The target is a SPOR domain-containing protein from Arenimonas, or possibly one domain of it: MSRKLIALSALLAVAVSACGKKEEENTEAAAPAVVAVPTTDDSNAWKQYLGSVAAKPEYQEVVTDRTIPYFLPSNSKTPDNLANTEESSPYSRQMEVVQPAIQRTVTKGNLLVFGSPDSKTMADFIVEAFDGAVPTALKGSHVLFIGKSEDAERVKAVVEAAGGGFLFEEVQ

The starting design is a 77-residue minibinder: NPDDYDLSNREEFERFVRDIVKEWSKGSPARGFWLIRRYLKNWYEDGKITEAQYEANKEYRRRVQREYYRRLREEEQ

Computed backbone of the complex, before any changes:
């Protein structure tokens, strides 16, 4: 019961699977194996991968409230239904969720996890969501960017300018 | 209608921004601000505004967005 430091709020990280470990100290070292990087753009596989990376102890140690994943599929700016406009795209719908959270400074204690098969678009999305954010918007929060190293610096820049901690996991 | 505005004219751009914010303020302000950014980018890439106009209009949109969210934060206090 009390052994699960983050299990409740991190249902997504419940697979932390710290359960079933032997000694408490060793269970931290035996944190669940990271799911392999998907070889396709399958959204469920990517969400599972992102969750397994975020569950790593070094990332979870910064969380005082929630771990919140923000996923973009490949071709996220292509509409997925009727209107055939970017207004109906996965990118636009995710922006509708993320931008207010950043701009209204309601992220304290959270680890915001961003990942996509399309690292460039994910980084561009983050830069857009942070545009104009106050320097304290992410005070007490962290961003984990899971993507290619060539995209990490511009994400780091906007996160730190908003007062947040920046964490990076490179996708091979 | 976005096509009814001349985004190379500063007063018309400011009116465009205000109209979008008014239209989207209760529903999806993030979409409103994203639409403004997208139309600006399209006009710049199409050569309809100079780089100086593009940068100035981007800064105005950012200021409006910061003020919008500042007000929301104060109301939630």
């Amino acid at each position: 019961m009390s052994r699960k430091l983050i299990a409740l709020s991190a249902l997504l990280a419940v697979a932390v699977s710290a359960c079933g470990k032997k000694e408490e100290e060793n269970t931290e070292a035996a944190a669940p194996a990271v799911v392999a990087v998907p070889t396709t753009d399958d959204s469920n596989a990517w969400k599972q991968y992102l969750g397994s990376v975020a569950a790593k102890p070094e990332y979870q140690e910064v969380v005082t409230d929630r771990t919140i994943p923000y996923f973009l599929p490949s071709n996220s700016k292509t509409p997925d239904n009727l209107a055939n406009t970017e207004e109906s795209s996965p990118y636009s719908r995710q922006m509708e969720v993320v931008q207010p959270a950043i701009q209204r400074t309601v992220t304290k204690g959270n680890l915001l996890v961003f990942g996509s098969p399309d690292s460039k678009t994910m980084a561009d999305f983050i830069v857009e969501a942070f545009d104009g954010a106050v320097p304290t918007a992410l005070k007490g929060s962290h961003v984990l960017f899971i993507g290619k190293s060539e995209d990490a610096e511009r994400v780091k820049a906007v996160v730190e300018a908003a007062g947040g901690g920046f964490l990076f996991e490179e996708v091979q | 209608n976005p096509d009814d505005y001349d985004l190379s004219n500063r007063e018309e751009f400011e009116r465009f921004v205000r109209d979008i914010v008014k239209e989207w303020s209760k529903g999806s302000p993030a979409r409103g601000f994203w639409l403004i950014r997208r139309y600006l980018k399209n006009w710049y890439e199409d050569g309809k505004i100079t780089e100086a106009q593009y940068e100035a209009n981007k800064e105005y949109r950012r200021r409006v967005q910061r003020e919008y969210y500042r007000r929301l934060r104060e109301e939630e206090q």

The starting site combines an acidic stretch (Glu87, Glu96, Glu128 and Asp131) with a helical patch formed by Gln99, Pro100, Gln103 and Arg104. The binder meets it mainly with its second and third helices. All structures and changes in binding described here are predictions, and none has been measured. Every mutation is in the binder, and each mutant is compared with the current lead, initially the starting design.

## Mutant 1: positions 38, 69 and 76

With R38Q/Y69F/E76L, predicted affinity falls, and the mutations are dropped. In the current lead, Tyr69 on the third helix rests against the target's Gln103 and Arg104, Glu76 forms a salt bridge with that arginine, and Arg38 has no lasting contact. The mutant cannot be placed reliably on the target. Losing the charge pair or the tyrosine hydroxyl could be responsible, but the effects cannot be separated.

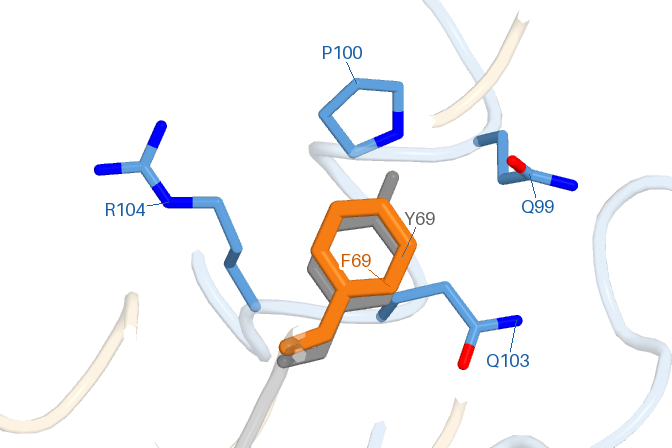
Y69F laid onto the earlier design's pose near target Gln99, Pro100, Gln103 and Arg104, with the old side chain gray, the new one orange and target residues blue. These views use one predicted model apiece and draw its polar contacts as dashes; only those that persist from model to model count as bonds in the text.

## Mutant 2: positions 35, 69 and 73

L35Y/Y69N/R73W is expected to be a weaker binder and is set aside. Binder Leu35 only grazes target Glu87, but Tyr69 covers Gln103 and Arg104, and Arg73 hydrogen-bonds to the Gln103 backbone. Asparagine offers much less surface than tyrosine, and tryptophan lacks arginine's flexible reach. Either may matter, though the mutant's binding mode is too uncertain to tell.

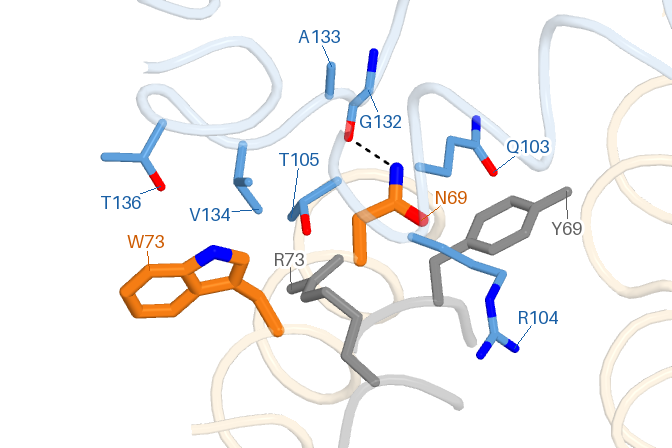
Y69N and R73W near target Gln103, Arg104, Thr105 and Val134.

## Mutant 3: positions 27, 35 and 62

G27I/L35I/R62Q raises predicted affinity and becomes the current lead. On the third helix, Gln62 replaces a salt bridge to target Asp131 with a hydrogen bond and still lies against that residue, so a charge appears unnecessary here. Neither isoleucine makes a steady contact, where their predecessors brushed target Glu96 and Glu87. Binder Arg38 also gains a salt bridge to Glu87. No single mutation can be credited.

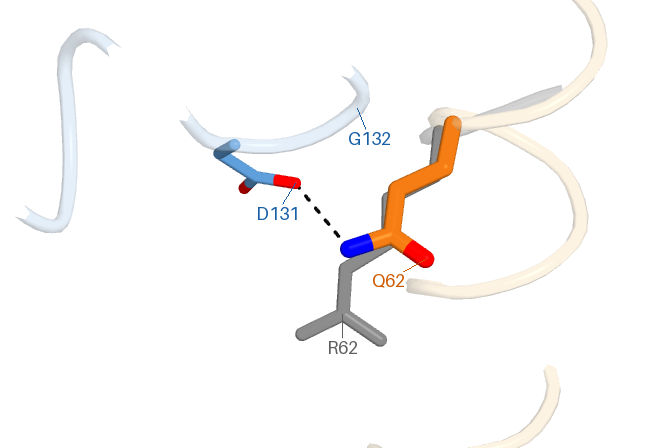
R62Q beside target Asp131 and Gly132.

## Mutant 4: positions 17 and 28

The modelled interaction gets much weaker with V17F/S28N, which is not kept. Val17 on the first helix has no regular contact with the target, and Ser28, in the following loop, lightly touches target Glu96. The mutant finds no dependable pose. Larger side chains might disturb the binder's own packing or its turn, but the contacts do not explain so large a loss.

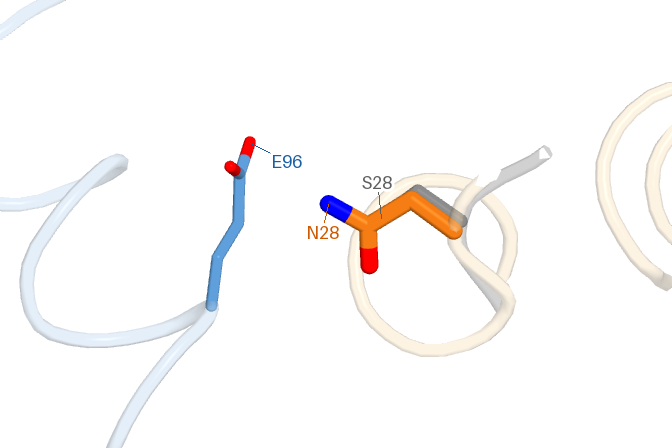
S28N beside target Glu96.

## Mutant 5: position 34

W34S alone gives higher predicted affinity and is carried forward. Trp34 on the second helix leans on the target's Glu87 and Ser92, whereas Ser34 hydrogen-bonds to Glu128. A small hydroxyl plausibly suits this acidic surface better than a bulky ring.

Other contacts shift too. Binder Ser28 settles against Glu96, Arg37 pairs with Asp131, and Arg66 bonds to the Gly132 backbone, while Ala30 leaves Pro100 and Arg73 loses its bond to Gln103. Removing the ring seems to let the binder reseat.

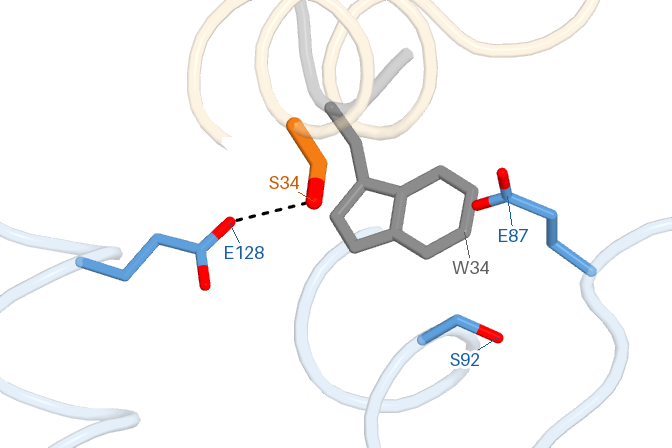
W34S among target Glu87, Ser92 and Glu128.

## Mutant 6: positions 30 and 33

A30Y/F33T lowers predicted affinity sharply, so the current lead stays. Ala30, near the start of the second helix, nestles against the target's Met95, Glu96 and Gln99, while Phe33 just reaches Gln99. No trustworthy complex emerges for the mutant. Tyrosine may be too big for the alanine's space, and threonine may also support the binder's helix less well than phenylalanine.

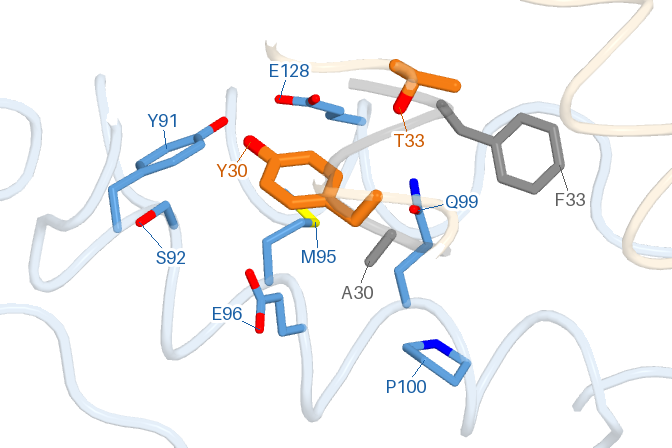
A30Y and F33T near target Met95, Glu96, Gln99 and Pro100.

## Mutant 7: positions 35 and 38

I35H/R38Y is expected to be a far weaker binder and is discarded. Neither original residue holds a steady target contact in the current lead. Afterwards, His35 skims target Glu87 and Tyr38 still finds no partner. These contacts do not account for the drop, although removing a positive charge near an acidic surface could contribute.

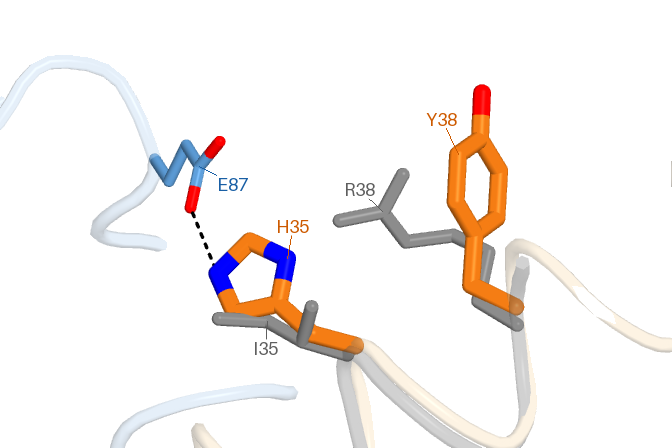
I35H and R38Y near target Glu87.

## Mutant 8: positions 37 and 69

For R37K/Y69T, predicted affinity is much lower, and neither mutation is retained. Binder Arg37 lies along target Glu128 and pairs with Asp131. Tyr69 now hydrogen-bonds to Gln99 and spreads across Gln99, Pro100, Gln103 and Arg104. Lysine keeps the charge without arginine's broad hydrogen-bonding tip, and threonine is probably too short to span the patch. The mutant's placement is uncertain, so both explanations are tentative.

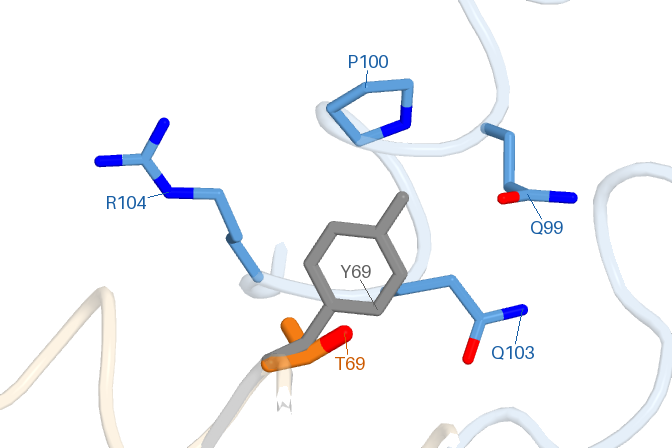
Y69T laid onto the earlier design's pose, with target Gln99, Pro100, Gln103 and Arg104.

## Mutant 9: positions 3 and 43

With D3E/W43A the modelled interaction gets stronger, making this the current lead. Neither position, one in the N-terminal loop and one on the second helix, engages the target before or after. The new contacts arise elsewhere: binder Trp24 meets the target loop at Ala83 and Thr85, and Arg31 meets Leu82. The effect is presumably indirect, perhaps a change in how the binder's helices sit together.

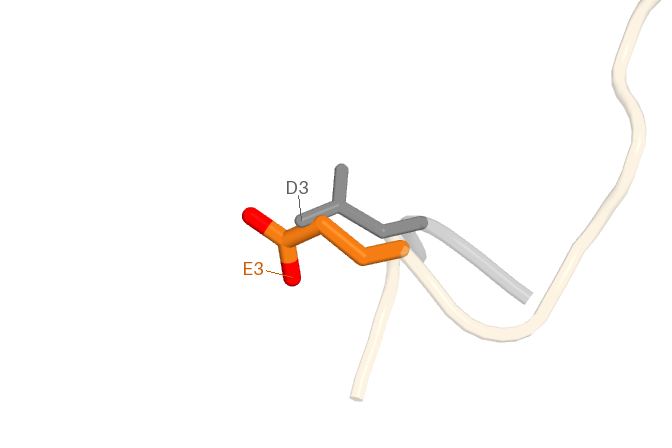
D3E, with no target residue close enough to be drawn.

## Mutant 10: positions 30 and 38

Predicted affinity falls steeply with A30Q/R38S, and the pair is rejected. Gln30 keeps the alanine's contacts with target Met95, Glu96 and Gln99 and adds Pro100. Arg38, which in the current lead pairs with target Asp80 and lies against Leu82, gives way to a serine that reaches neither. The loop contacts that Trp24 and Arg31 just gained also disappear. Losing the arginine may release that loop, or the larger glutamine may push the binder away.

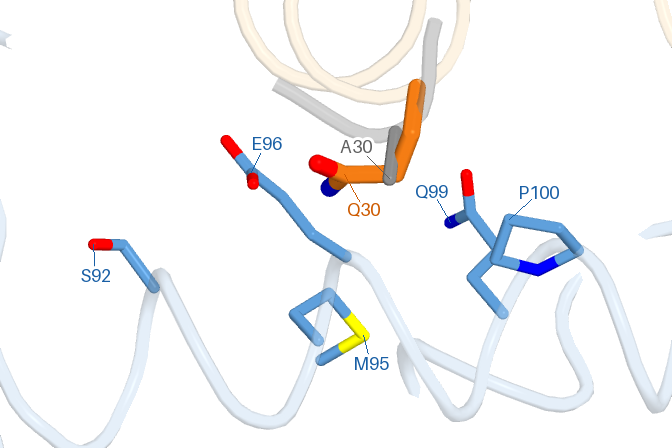
A30Q near target Met95, Glu96, Gln99 and Pro100.

## Mutant 11: positions 72 and 73

L72Q/R73N is expected to be a stronger binder and takes over as the current lead. Near the end of the third helix, Gln72 rests against target Arg104 as the leucine did. Asn73 also stays against Arg104, but trades the old hydrogen bond to the Gln103 backbone for bonds to both the backbone and side chain of Arg104. Neutral amides probably suit this positive residue better than a leucine and another arginine, though their shares of the gain are unknown.

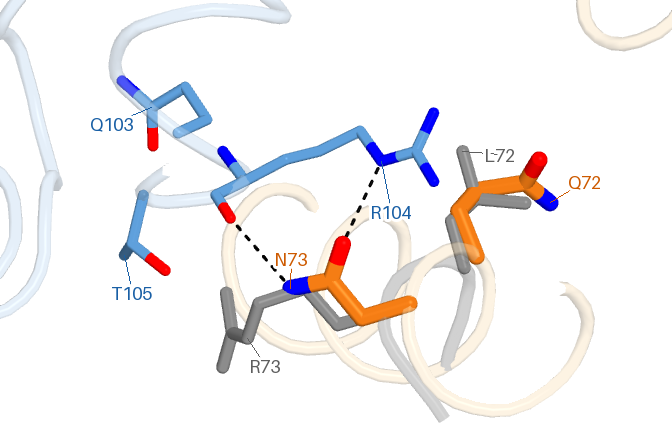
R73N and L72Q beside target Gln103, Arg104 and Thr105.

## Mutant 12: positions 37 and 58

R37A/K58R gives lower predicted affinity and goes no further. Binder Arg37 bridges both Glu128 and Asp131 on the target, and alanine touches neither. Arg58 makes a salt bridge to Asp131, which the lysine hardly reached, but binder Gln65 loses its hydrogen bond to Gln103. The new charge pair apparently cannot replace an arginine that serves both acids.

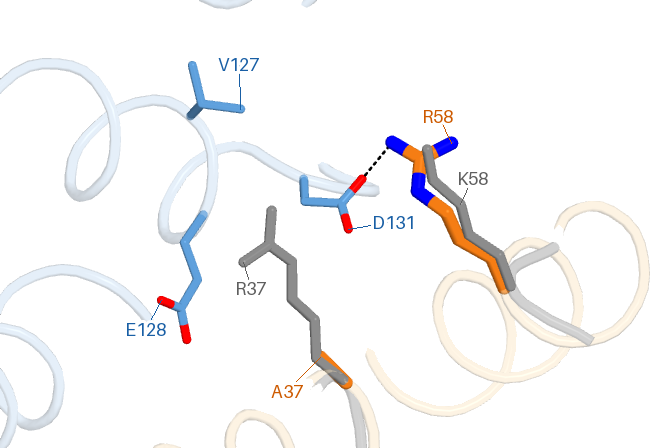
R37A and K58R near target Val127, Glu128 and Asp131.

## Mutant 13: positions 29, 30 and 31

P29D/A30Q/R31Q makes the modelled interaction far weaker, leaving the current lead in place. Pro29 is only in glancing contact with target Gln99, but Ala30 fits against the target helix, and Arg31 pairs with Glu96 while hydrogen-bonding to the backbone of Leu82 and Asn84. The mutant has no well-defined pose. Adding an acid and removing a base near Glu96 is likely unfavorable, and Gln30 may add crowding.

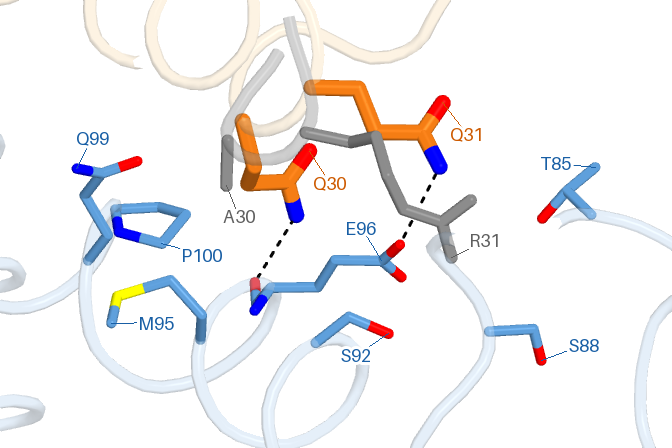
R31Q and A30Q near target Thr85, Met95, Glu96 and Gln99.

## Mutant 14: positions 31, 62 and 69

Predicted affinity is far lower for R31W/Q62E/Y69W, which is abandoned. Tryptophan cannot reproduce Arg31's salt bridge to target Glu96. Glu62 puts a negative charge where glutamine bonds to target Asp131, and Trp69 lacks the hydroxyl available for bonding to target Gln99. With three contacts altered and no credible docking, the cause remains open.

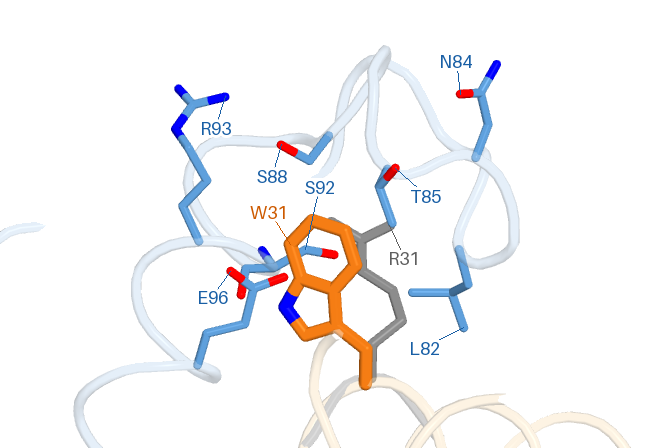
R31W laid onto the earlier design's pose, near target Leu82, Asn84, Thr85 and Glu96.

## Mutant 15: position 31

On its own, R31A lowers predicted affinity, so the arginine stays. Ala31 retains only a faint touch on target Glu96, without the salt bridge or the backbone bonds to Leu82 and Asn84. Binder Trp24, Ser34 and Gln62 also lose their packing against Ala83, Leu82 and Asp131, respectively. Arg31 thus seems to tie the target's loop and helix together and steady the wider interface.

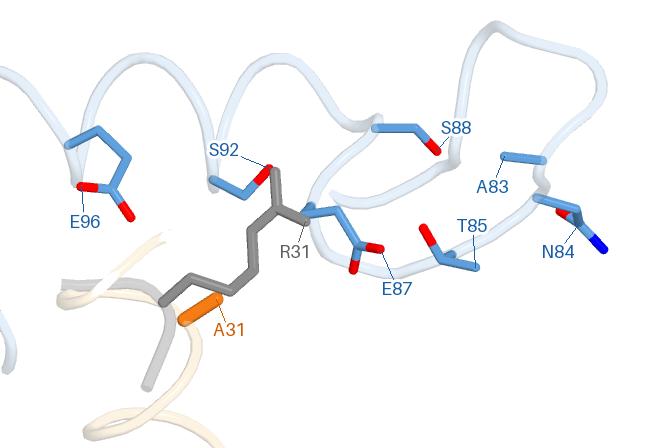
R31A near target Ala83, Asn84, Thr85 and Glu96.

## Mutant 16: position 24

W24Y leaves predicted affinity essentially unchanged and is not adopted. Trp24 on the first helix lies against target Ala83 and Thr85, whereas Tyr24 hydrogen-bonds to the Ala83 backbone. The polar contact appears to offset the lost packing.

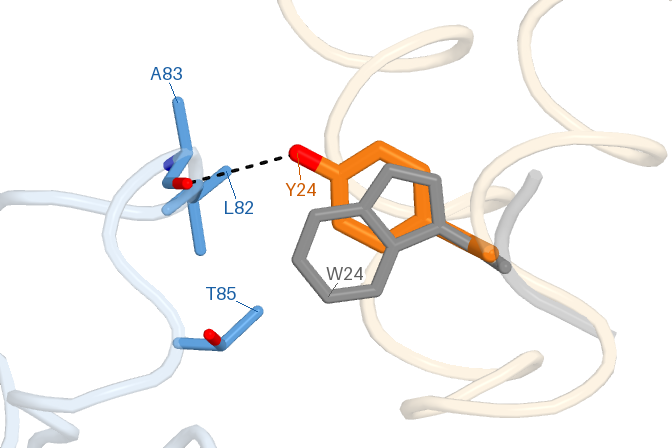
W24Y beside target Leu82, Ala83 and Thr85.

## What the predictions favor

The best design is mutant 11, carrying D3E/G27I/W34S/L35I/W43A/R62Q/L72Q/R73N. Its predicted affinity is much higher than the starting design's, and its interface is modelled with confidence.

Its sequence is: NPEDYDLSNREEFERFVRDIVKEWSKISPARGFSIIRRYLKNAYEDGKITEAQYEANKEYRQRVQREYYRRQNEEEQ

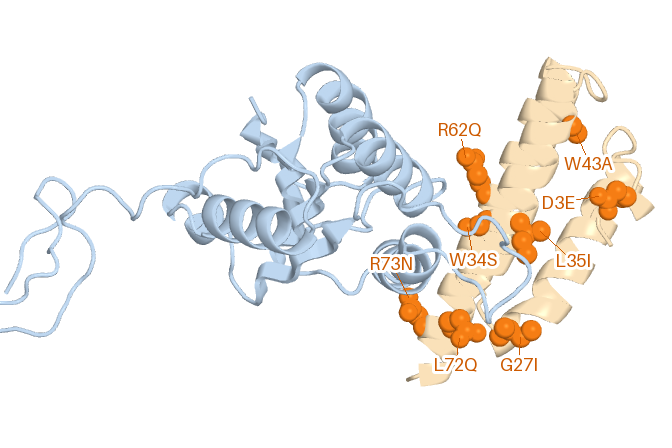
The whole final complex, with the target pale blue, the binder pale orange and side chains that differ from the start as orange spheres.

Against the target's acids, the predictions favor binder arginines: Arg31 for Glu96 and the nearby loop backbone, Arg37 for Glu128 and Asp131, Arg38 for Asp80, and Arg61 for Asp131. Only Arg31 is tested alone, and Arg61 is never varied. Among these charges, a small serine at 34 is preferred to tryptophan, and glutamine serves at 62. The target loop from Leu82 to Thr85 takes nonpolar contacts from binder Trp24, Ile27 and Ile35, with tyrosine doing about as well at 24.

On the target's Gln99 to Arg104 patch, the favored arrangement is Tyr69 lying across the helix, Gln65 bonding to Gln103, and Gln72, Asn73 and Glu76 gathered around Arg104.

The predictions argue against removing Arg31. They also caution against enlarging Ala30 or replacing Arg37, Arg38 or Tyr69: every such mutant is expected to bind more weakly, although each carries other mutations that may share the blame.